User: The target is a CsbD-like domain-containing protein from Gammaproteobacteria.

Target sequence: MSRILADIIKGKWRELVGTARVVWDELTVAELIGSEGDTQKLANLIEERYQMSHEEAEKQVISFFERSRTL

Starting nanobody, numbered sequentially along the chain: EVQLVESGGGLVQPGGSLRLSCAASGFISPIFAMSWVRQAPGKGLEWVATISGKRGETYYVDSVKGRFTISRDNAKKSLYLQMNSLRAEDTAVYYCARPLFPGPLPERALEFAHRGQGTLVTVSS

Co-folded model of the target and the binder:
Amino acid sequence: MSRILADIIKGKWRELVGTARVVWDELTVAELIGSEGDTQKLANLIEERYQMSHEEAEKQVISFFERSRTL
Amino acid sequence: EVQLVESGGGLVQPGGSLRLSCAASGFISPIFAMSWVRQAPGKGLEWVATISGKRGETYYVDSVKGRFTISRDNAKKSLYLQMNSLRAEDTAVYYCARPLFPGPLPERALEFAHRGQGTLVTVSS
Repeated sequence: MSRILADIIKGKWRELVGTARVVWDELTVAELIGSEGDTQKLANLIEERYQMSHEEAEKQVISFFERSRTL
Repeated sequence: EVQLVESGGGLVQPGGSLRLSCAASGFISPIFAMSWVRQAPGKGLEWVATISGKRGETYYVDSVKGRFTISRDNAKKSLYLQMNSLRAEDTAVYYCARPLFPGPLPERALEFAHRGQGTLVTVSS
């Protein structure tokens, strides 16, 4: 994932928390806010909550971020 | 690695019933939503039904409401689709799918991480 995309997402993360909450419905709003739109923090939360590999979790995060760039 | 295997398809007359099964090998968290999608001959994929993880909330495309029932048995790692009052337009290859994202998002049900090989349902006289 590019550093430019990561910076864009961090800049608009507050706007994306509502959407992220629906996509990962087992994560709380507080946890999503606390991740600060950071790829690794969010991937760690997803990995732990949904019992998937870190690779799968990171892939979900990147896919979500890519889709969110055009919103 | 997750693998999904559909079964229970076949030839049935209009008005008949079939029950599709999907067996998962490997592990899928029980809190993931799961879906059935179908592809009619010569057409694209169509979302049919979704069941949420722990809560078991169910969602259906309008054309199958009242006729199809999605269910799951997490202990058996199985997903089911009971199809009643079948019509010719239900003819399709049916796939079970784990959506890309774990939330029950019917508008994104065609975005999936894993799908089986499918089971053919033919509704014909």

Model: All structures and binding outcomes here are computational predictions, and none has been measured.

User: Give a verdict on R108Y: is predicted binding tighter, looser or the same?

Model: Tighter, in the prediction. The starting nanobody cannot be placed reliably on the target, whereas the mutant rests Tyr108, in CDR3, against target Val23. An aromatic ring probably suits that nonpolar side chain better than a charged arginine does. R108Y is carried forward.

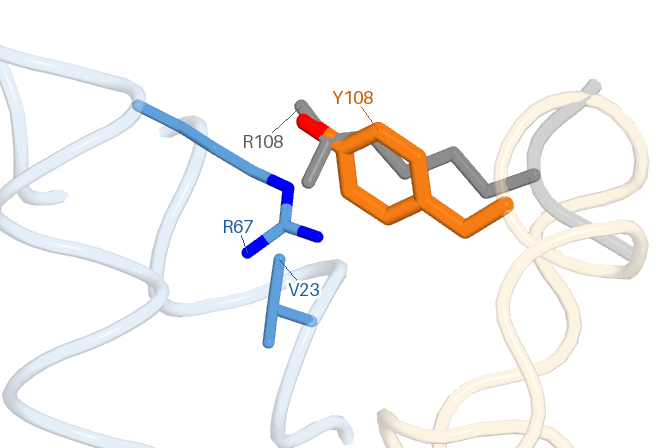
R108Y with target Val23 and Arg67, showing the old side chain in gray, the new one in orange and target residues in blue. In every panel, a dashed line is a polar contact in that particular model; some don't hold up in repeat predictions, and the text doesn't count them.

User: Is P104F predicted to improve on the best design so far?

Model: Yes, a large improvement, and it is kept. The contacts do not explain its size: in CDR3, Pro104 only grazes target Asp25, and Phe104 only grazes target Val22. Replacing proline may change the shape of the loop.

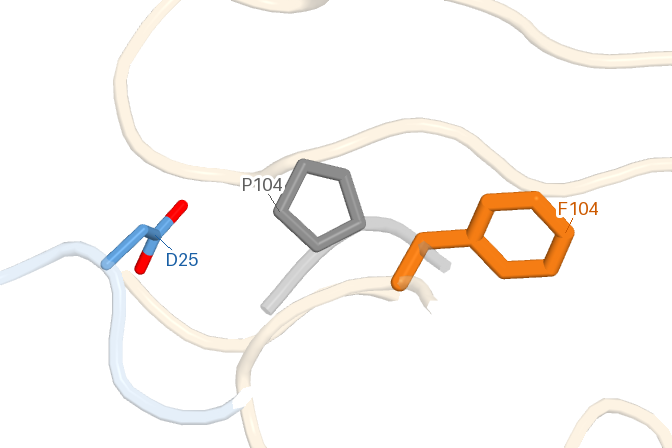
P104F with target Asp25.

User: Do F27Y, I31L and G103S together strengthen the binder's hold?

Model: No, predicted binding stays roughly where it was, so none is kept. In CDR1, Tyr27 leans more fully on target Gln51, and Leu31 meets target Glu26 and Tyr50 as isoleucine does. In CDR3, Ser103 retains glycine's backbone hydrogen bond to target Val23, packs against it and adds hydrogen bonds to the backbone of target Val22 and Val23. Binder Tyr108 loses Val23, perhaps offsetting these gains.

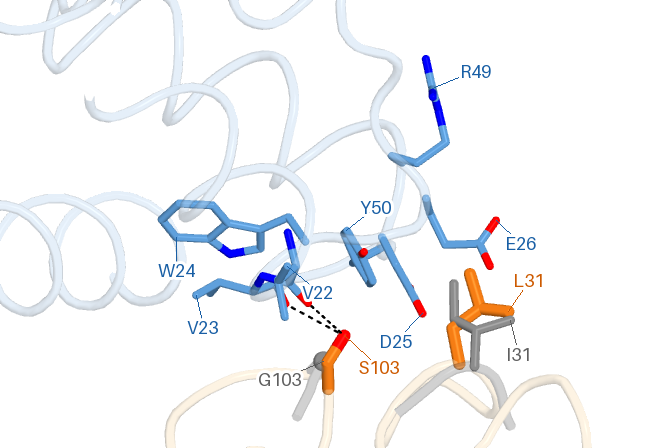
G103S and I31L with target Val22, Val23, Glu26 and Tyr50.

User: What does F101I do to affinity?

Model: It sharply reduces predicted affinity. Phe101, in CDR3, lies against target Val23, Trp24, Gln60, Ser63 and Phe64, while isoleucine reaches only Val23. Binder Tyr108 also loses target Val23, and binder Glu111 loses target Arg67. A side chain that branches close to the backbone seems a poor fit here.

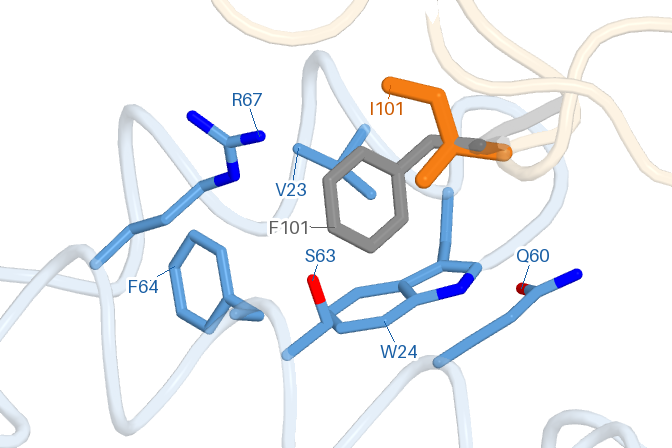
F101I with target Val23, Trp24, Gln60, Ser63 and Phe64.

User: Give a verdict on F32L, K54R and L105V together: tighter, looser or the same?

Model: About the same, as modelled, so the best design so far stands. In CDR2, Lys54 touches target Glu26 but sits near the like charge of target Arg21, while Arg54 forms a salt bridge with Glu26. Against that, the binder's CDR1 gives up contacts: Leu32 loses target Met52, and Ile31 loses target Glu26. Val105, in CDR3, preserves leucine's packing against target Val22 and Val23.

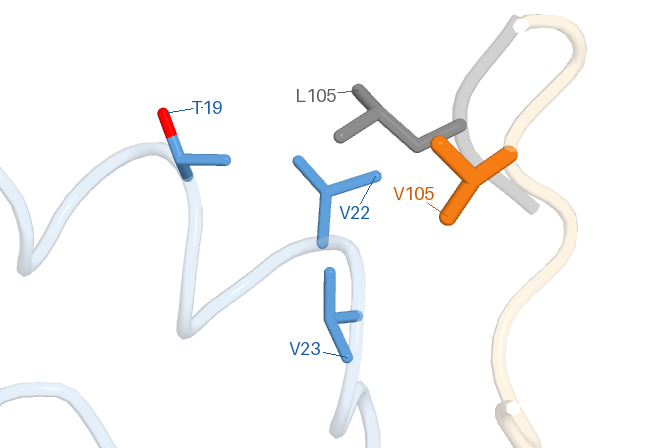
L105V with target Thr19, Val22 and Val23.

User: Is the F101G mutant expected to be an improvement?

Model: No, it is predicted to be a long step backward. Glycine removes the ring that spans the target patch around Trp24 and Phe64, and the nanobody no longer docks convincingly. Added loop flexibility may compound the lost packing.

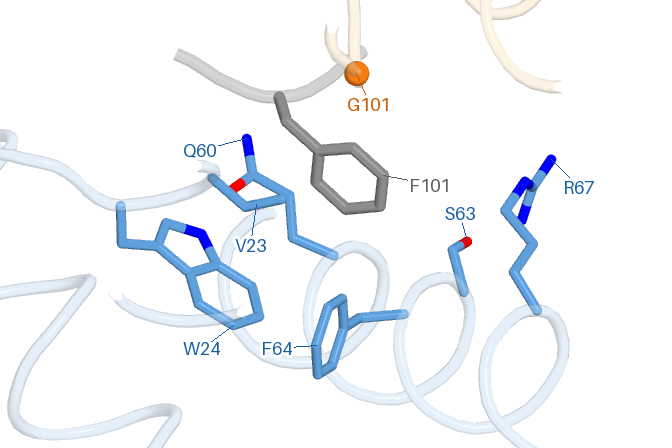
F101G laid onto the earlier design's pose, with target Val23, Trp24, Gln60 and Phe64.

User: Does G103M strengthen the hold on the target?

Model: No, computed binding gets much weaker. Binder Met103 lies against target Val23 and Asp25, but glycine's backbone hydrogen bond with Val23 disappears, as does binder Tyr108's contact there. The long side chain probably keeps the two backbones apart, which the smaller serine does not.

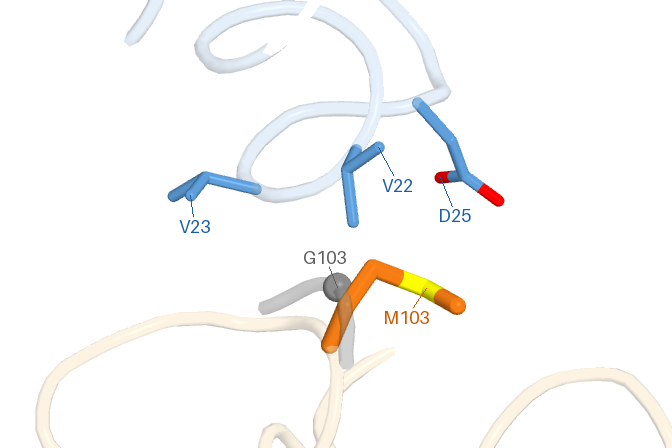
G103M with target Val22, Val23 and Asp25.

User: What does F101L do to affinity?

Model: It leaves predicted affinity about level and is not adopted. Binder Leu101 retains only target Val23 and Gln60, while binder Phe32 and Tyr108 lose target Tyr50 and Val23, respectively. New CDR3 contacts may compensate: Leu105 reaches target Thr19, Glu107 makes a backbone hydrogen bond to target Arg67, and Tyr108 bonds to the backbone of target Phe64. Since leucine and isoleucine are the same size, shape appears to matter.

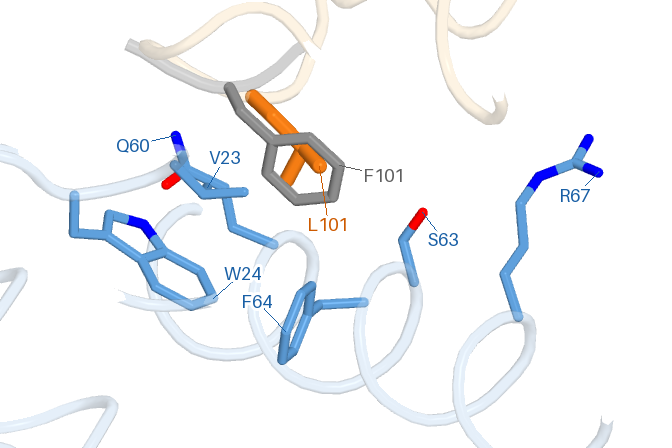
F101L with target Val23, Gln60, Phe64 and Arg67.

User: What is the verdict on F27K, F101S and F104S together?

Model: Far looser predicted binding, with no dependable placement on the target. Binder Phe27 and Phe104 have only light contacts to lose, with target Gln51 and Val22, whereas binder Phe101 packs extensively. A small polar serine there is a plausible cause, but this mutant cannot separate the substitutions.

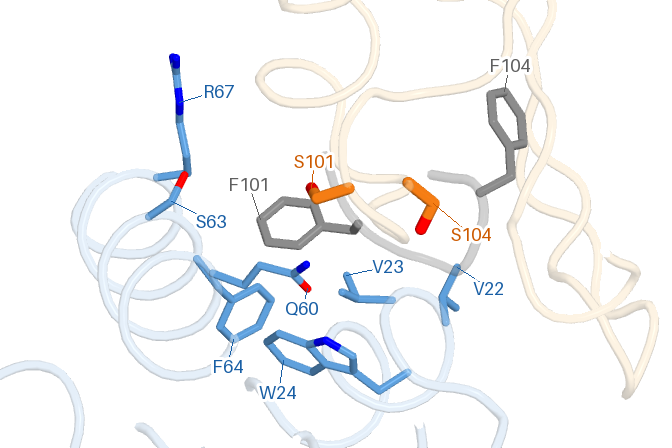
F101S and F104S with target Val22, Val23, Trp24 and Phe64.

User: Is F104K predicted to improve on the best design so far?

Model: No, it is a major step backward, and the modelled binding position becomes uncertain. Binder Phe104 merely brushes target Val22, so contacts offer little explanation. Lysine is no proline either, which suggests that phenylalanine contributes something beyond freeing the backbone.

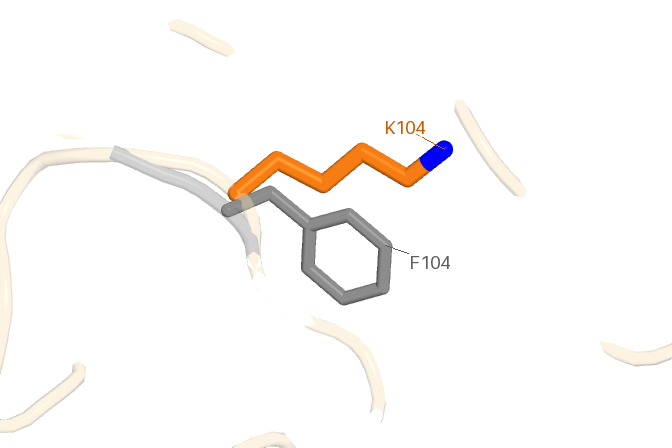
F104K, with no target residue close enough to be drawn.

User: Do I31Y, K54H and F101M strengthen the hold?

Model: No, predicted binding gets weaker. Binder Tyr31 keeps target Glu26 and Tyr50, binder His54 hydrogen-bonds to Glu26, and binder Met101 retains phenylalanine's partners except target Trp24. CDR3 gains contacts with target Lys59, Gln60 and Arg67, yet its Tyr108 loses Val23 and its Glu111 loses Arg67. No single substitution can be blamed.

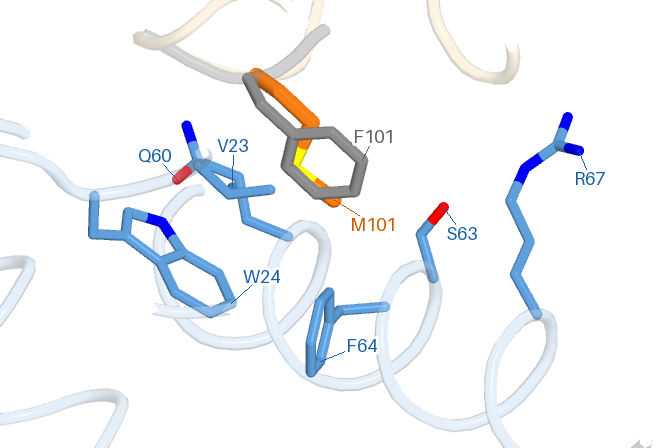
F101M with target Val23, Trp24, Gln60, Ser63 and Phe64.

User: What do R98L, G103I and L105T do to affinity?

Model: They greatly reduce computed affinity, leaving no trustworthy docking arrangement. In the unchanged CDR3, Arg98 forms a salt bridge with target Glu56, Gly103 bonds to target Val23, and Leu105 covers target Val22 and Val23. Leucine cannot make that bridge, and isoleucine may crowd position 103 as methionine seems to, though their shares are unknown.

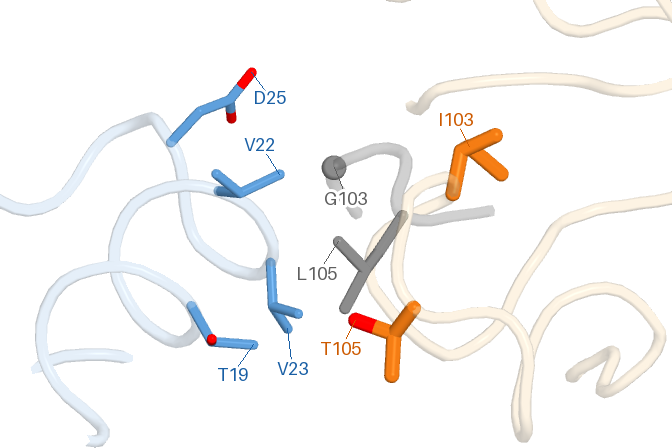
G103I and L105T laid onto the earlier design's pose, with target Thr19, Val22, Val23 and Asp25.

User: Give a verdict on L105S: tighter, looser or the same?

Model: Much the same in the prediction, so Leu105 stays. Binder Ser105 only skims target Val22 and Val23, where leucine sits snugly. That packing apparently contributes little.

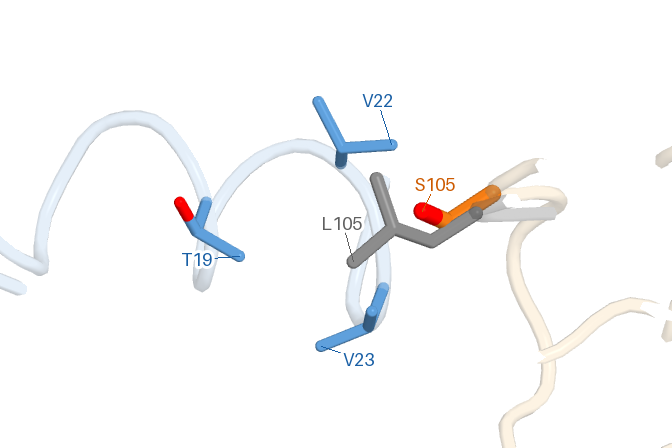
L105S with target Thr19, Val22 and Val23.

User: Is the R98Y mutant an improvement?

Model: No, a predicted step backward. Binder Arg98's salt bridge with target Glu56 is gone, and tyrosine finds no consistent partner. Target Arg67 also trades contact with binder Glu111 for binder Phe101. A positive charge opposite Glu56 seems useful.

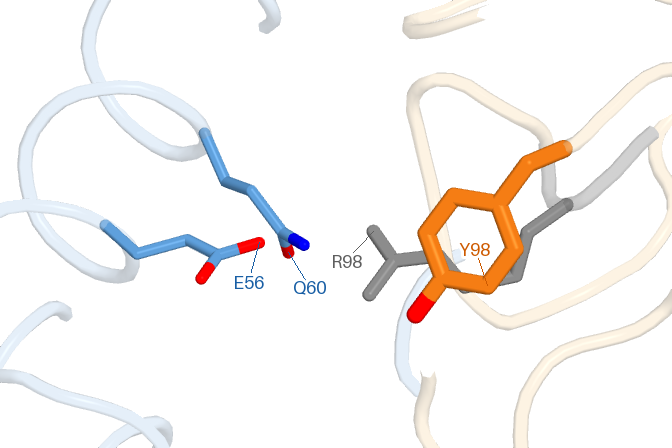
R98Y with target Glu56 and Gln60.

User: Does F101D strengthen the binder's grip?

Model: No, modelled binding gets far weaker, and no reliable complex emerges. Aspartate is short and charged, so burying it against target Val23, Trp24 and Phe64 would probably cost hydration without replacing the ring's packing.

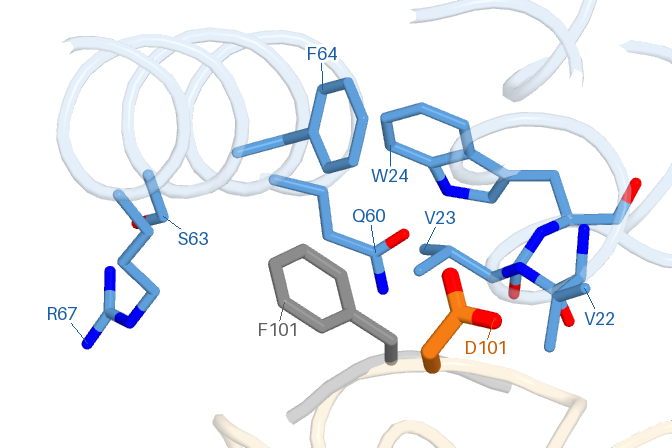
F101D laid onto the earlier design's pose, with target Val23, Trp24, Gln60 and Phe64.

User: What do L100I, F104L and Y108Q do to affinity?

Model: They lower predicted affinity substantially. In CDR3, Ile100 preserves the backbone hydrogen bond to target Gln60, and Leu104 still grazes target Val22. Binder Gln108 keeps target Arg67 but loses Val23, and Arg67 again shifts from binder Glu111 to Phe101. These modest changes do not fully explain the drop, and either missing ring could matter.

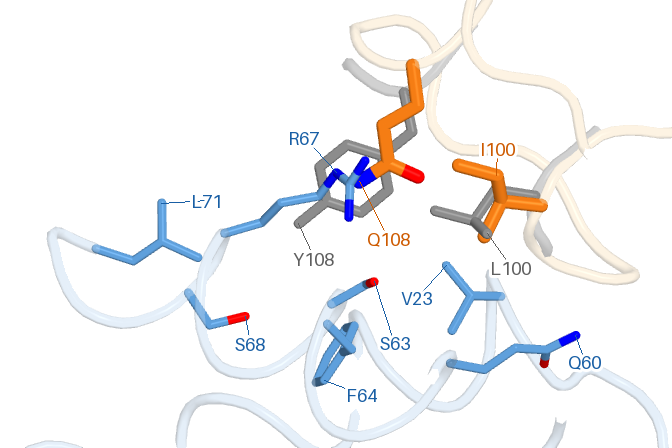
Y108Q and L100I with target Val23, Gln60, Phe64 and Arg67.

User: Give a verdict on I31L, K54N and L105Y together: tighter, looser or the same?

Model: Tighter, as predicted, and all three are carried forward. Binder Tyr105 keeps target Val22 and Val23 and extends to Thr19. Binder Asn54 has only slight contact with target Glu26, but removes a positive charge near target Arg21. Binder Leu31 retains target Glu26 and Tyr50. Broader packing and less repulsion may both help, though neither is tested alone.

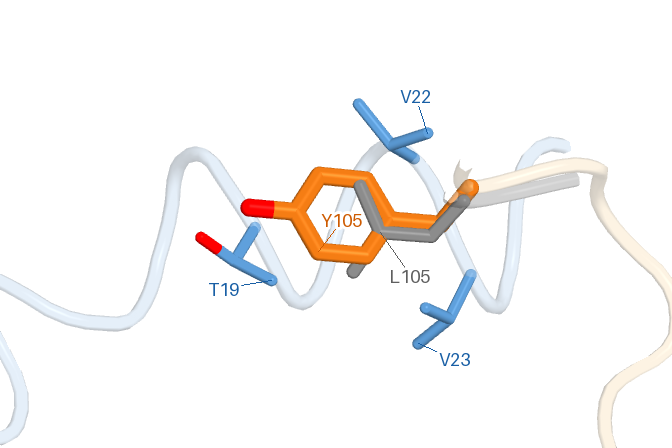
L105Y with target Thr19, Val22 and Val23.

User: Is F32L alone predicted to improve on the best design so far?

Model: No, a step backward. Binder Phe32 contacts target Tyr50 and Met52, while leucine reaches only Tyr50. Aromatic rings often pair well with methionine, which may explain the cost. In the earlier mutant containing F32L, the accompanying substitutions may mask it.

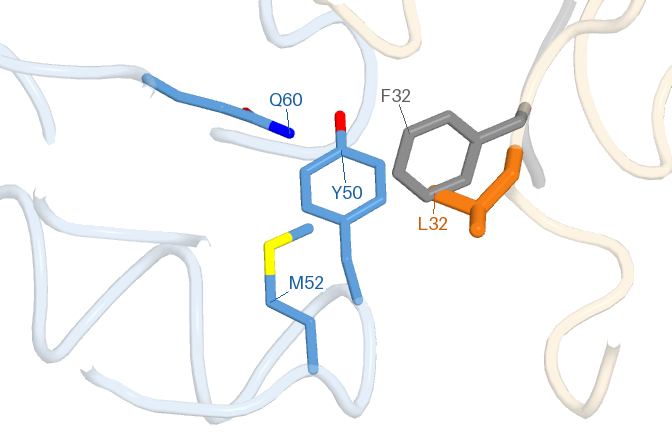
F32L with target Tyr50, Met52 and Gln60.

User: Does Y108F strengthen the hold on the target?

Model: No, expected binding stays roughly where it was, and Tyr108 remains. Either ring lies against target Val23 and Arg67, and the mutant adds a contact between binder Phe101 and Arg67. The tyrosine hydroxyl appears dispensable.

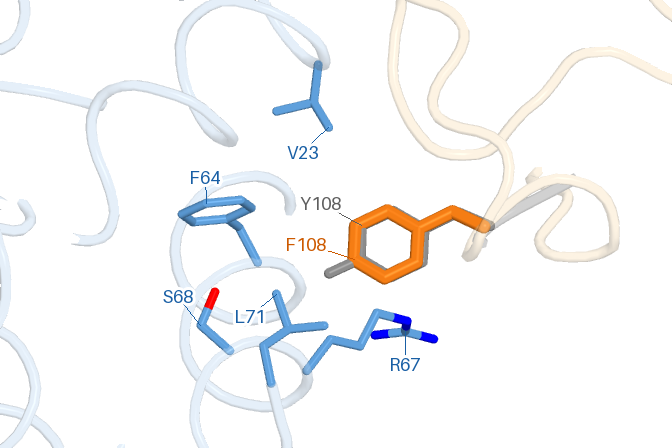
Y108F with target Val23, Phe64 and Arg67.

User: Which design is best overall?

Model: The one carrying I31L, K54N, P104F, L105Y and R108Y. It is predicted to bind far better than the start, and its interface is modelled with confidence.

Its sequence: EVQLVESGGGLVQPGGSLRLSCAASGFISPLFAMSWVRQAPGKGLEWVATISGNRGETYYVDSVKGRFTISRDNAKKSLYLQMNSLRAEDTAVYYCARPLFPGFYPEYALEFAHRGQGTLVTVSS

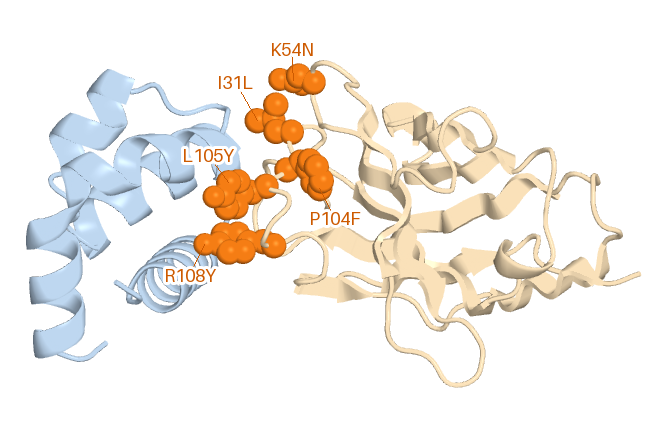
The whole final complex, with the target in pale blue, the binder in pale orange and side chains that differ from the start as orange spheres.

User: What does this target want from a binder?

Model: The predictions favor a largely hydrophobic CDR3 spread over target Val23, Trp24 and Phe64. Binder Phe101 is central, with leucine the only tested replacement that holds level, and neighboring Pro102 meets target Trp24 and Tyr50. They also favor a small residue at binder position 103 for backbone bonding to target Val23, an aromatic ring at 108, and phenylalanine at 104, although contacts do not explain that last preference. Binder position 105 is tolerant, and tyrosine there is favored in combination with Leu31 and Asn54.

Around this core, the favored design pairs binder Arg98 with target Glu56 and binder Glu111 with target Arg67 in salt bridges, while binder Leu100 makes a backbone hydrogen bond to target Gln60. In CDR1, Leu31 and Phe32 cover target Tyr50, with the ring also reaching target Met52.

The predictions argue against glycine, aspartate or isoleucine at binder position 101, bulk at 103, lysine or proline at 104, arginine at 108, and giving up either Arg98's charge or Phe32's ring.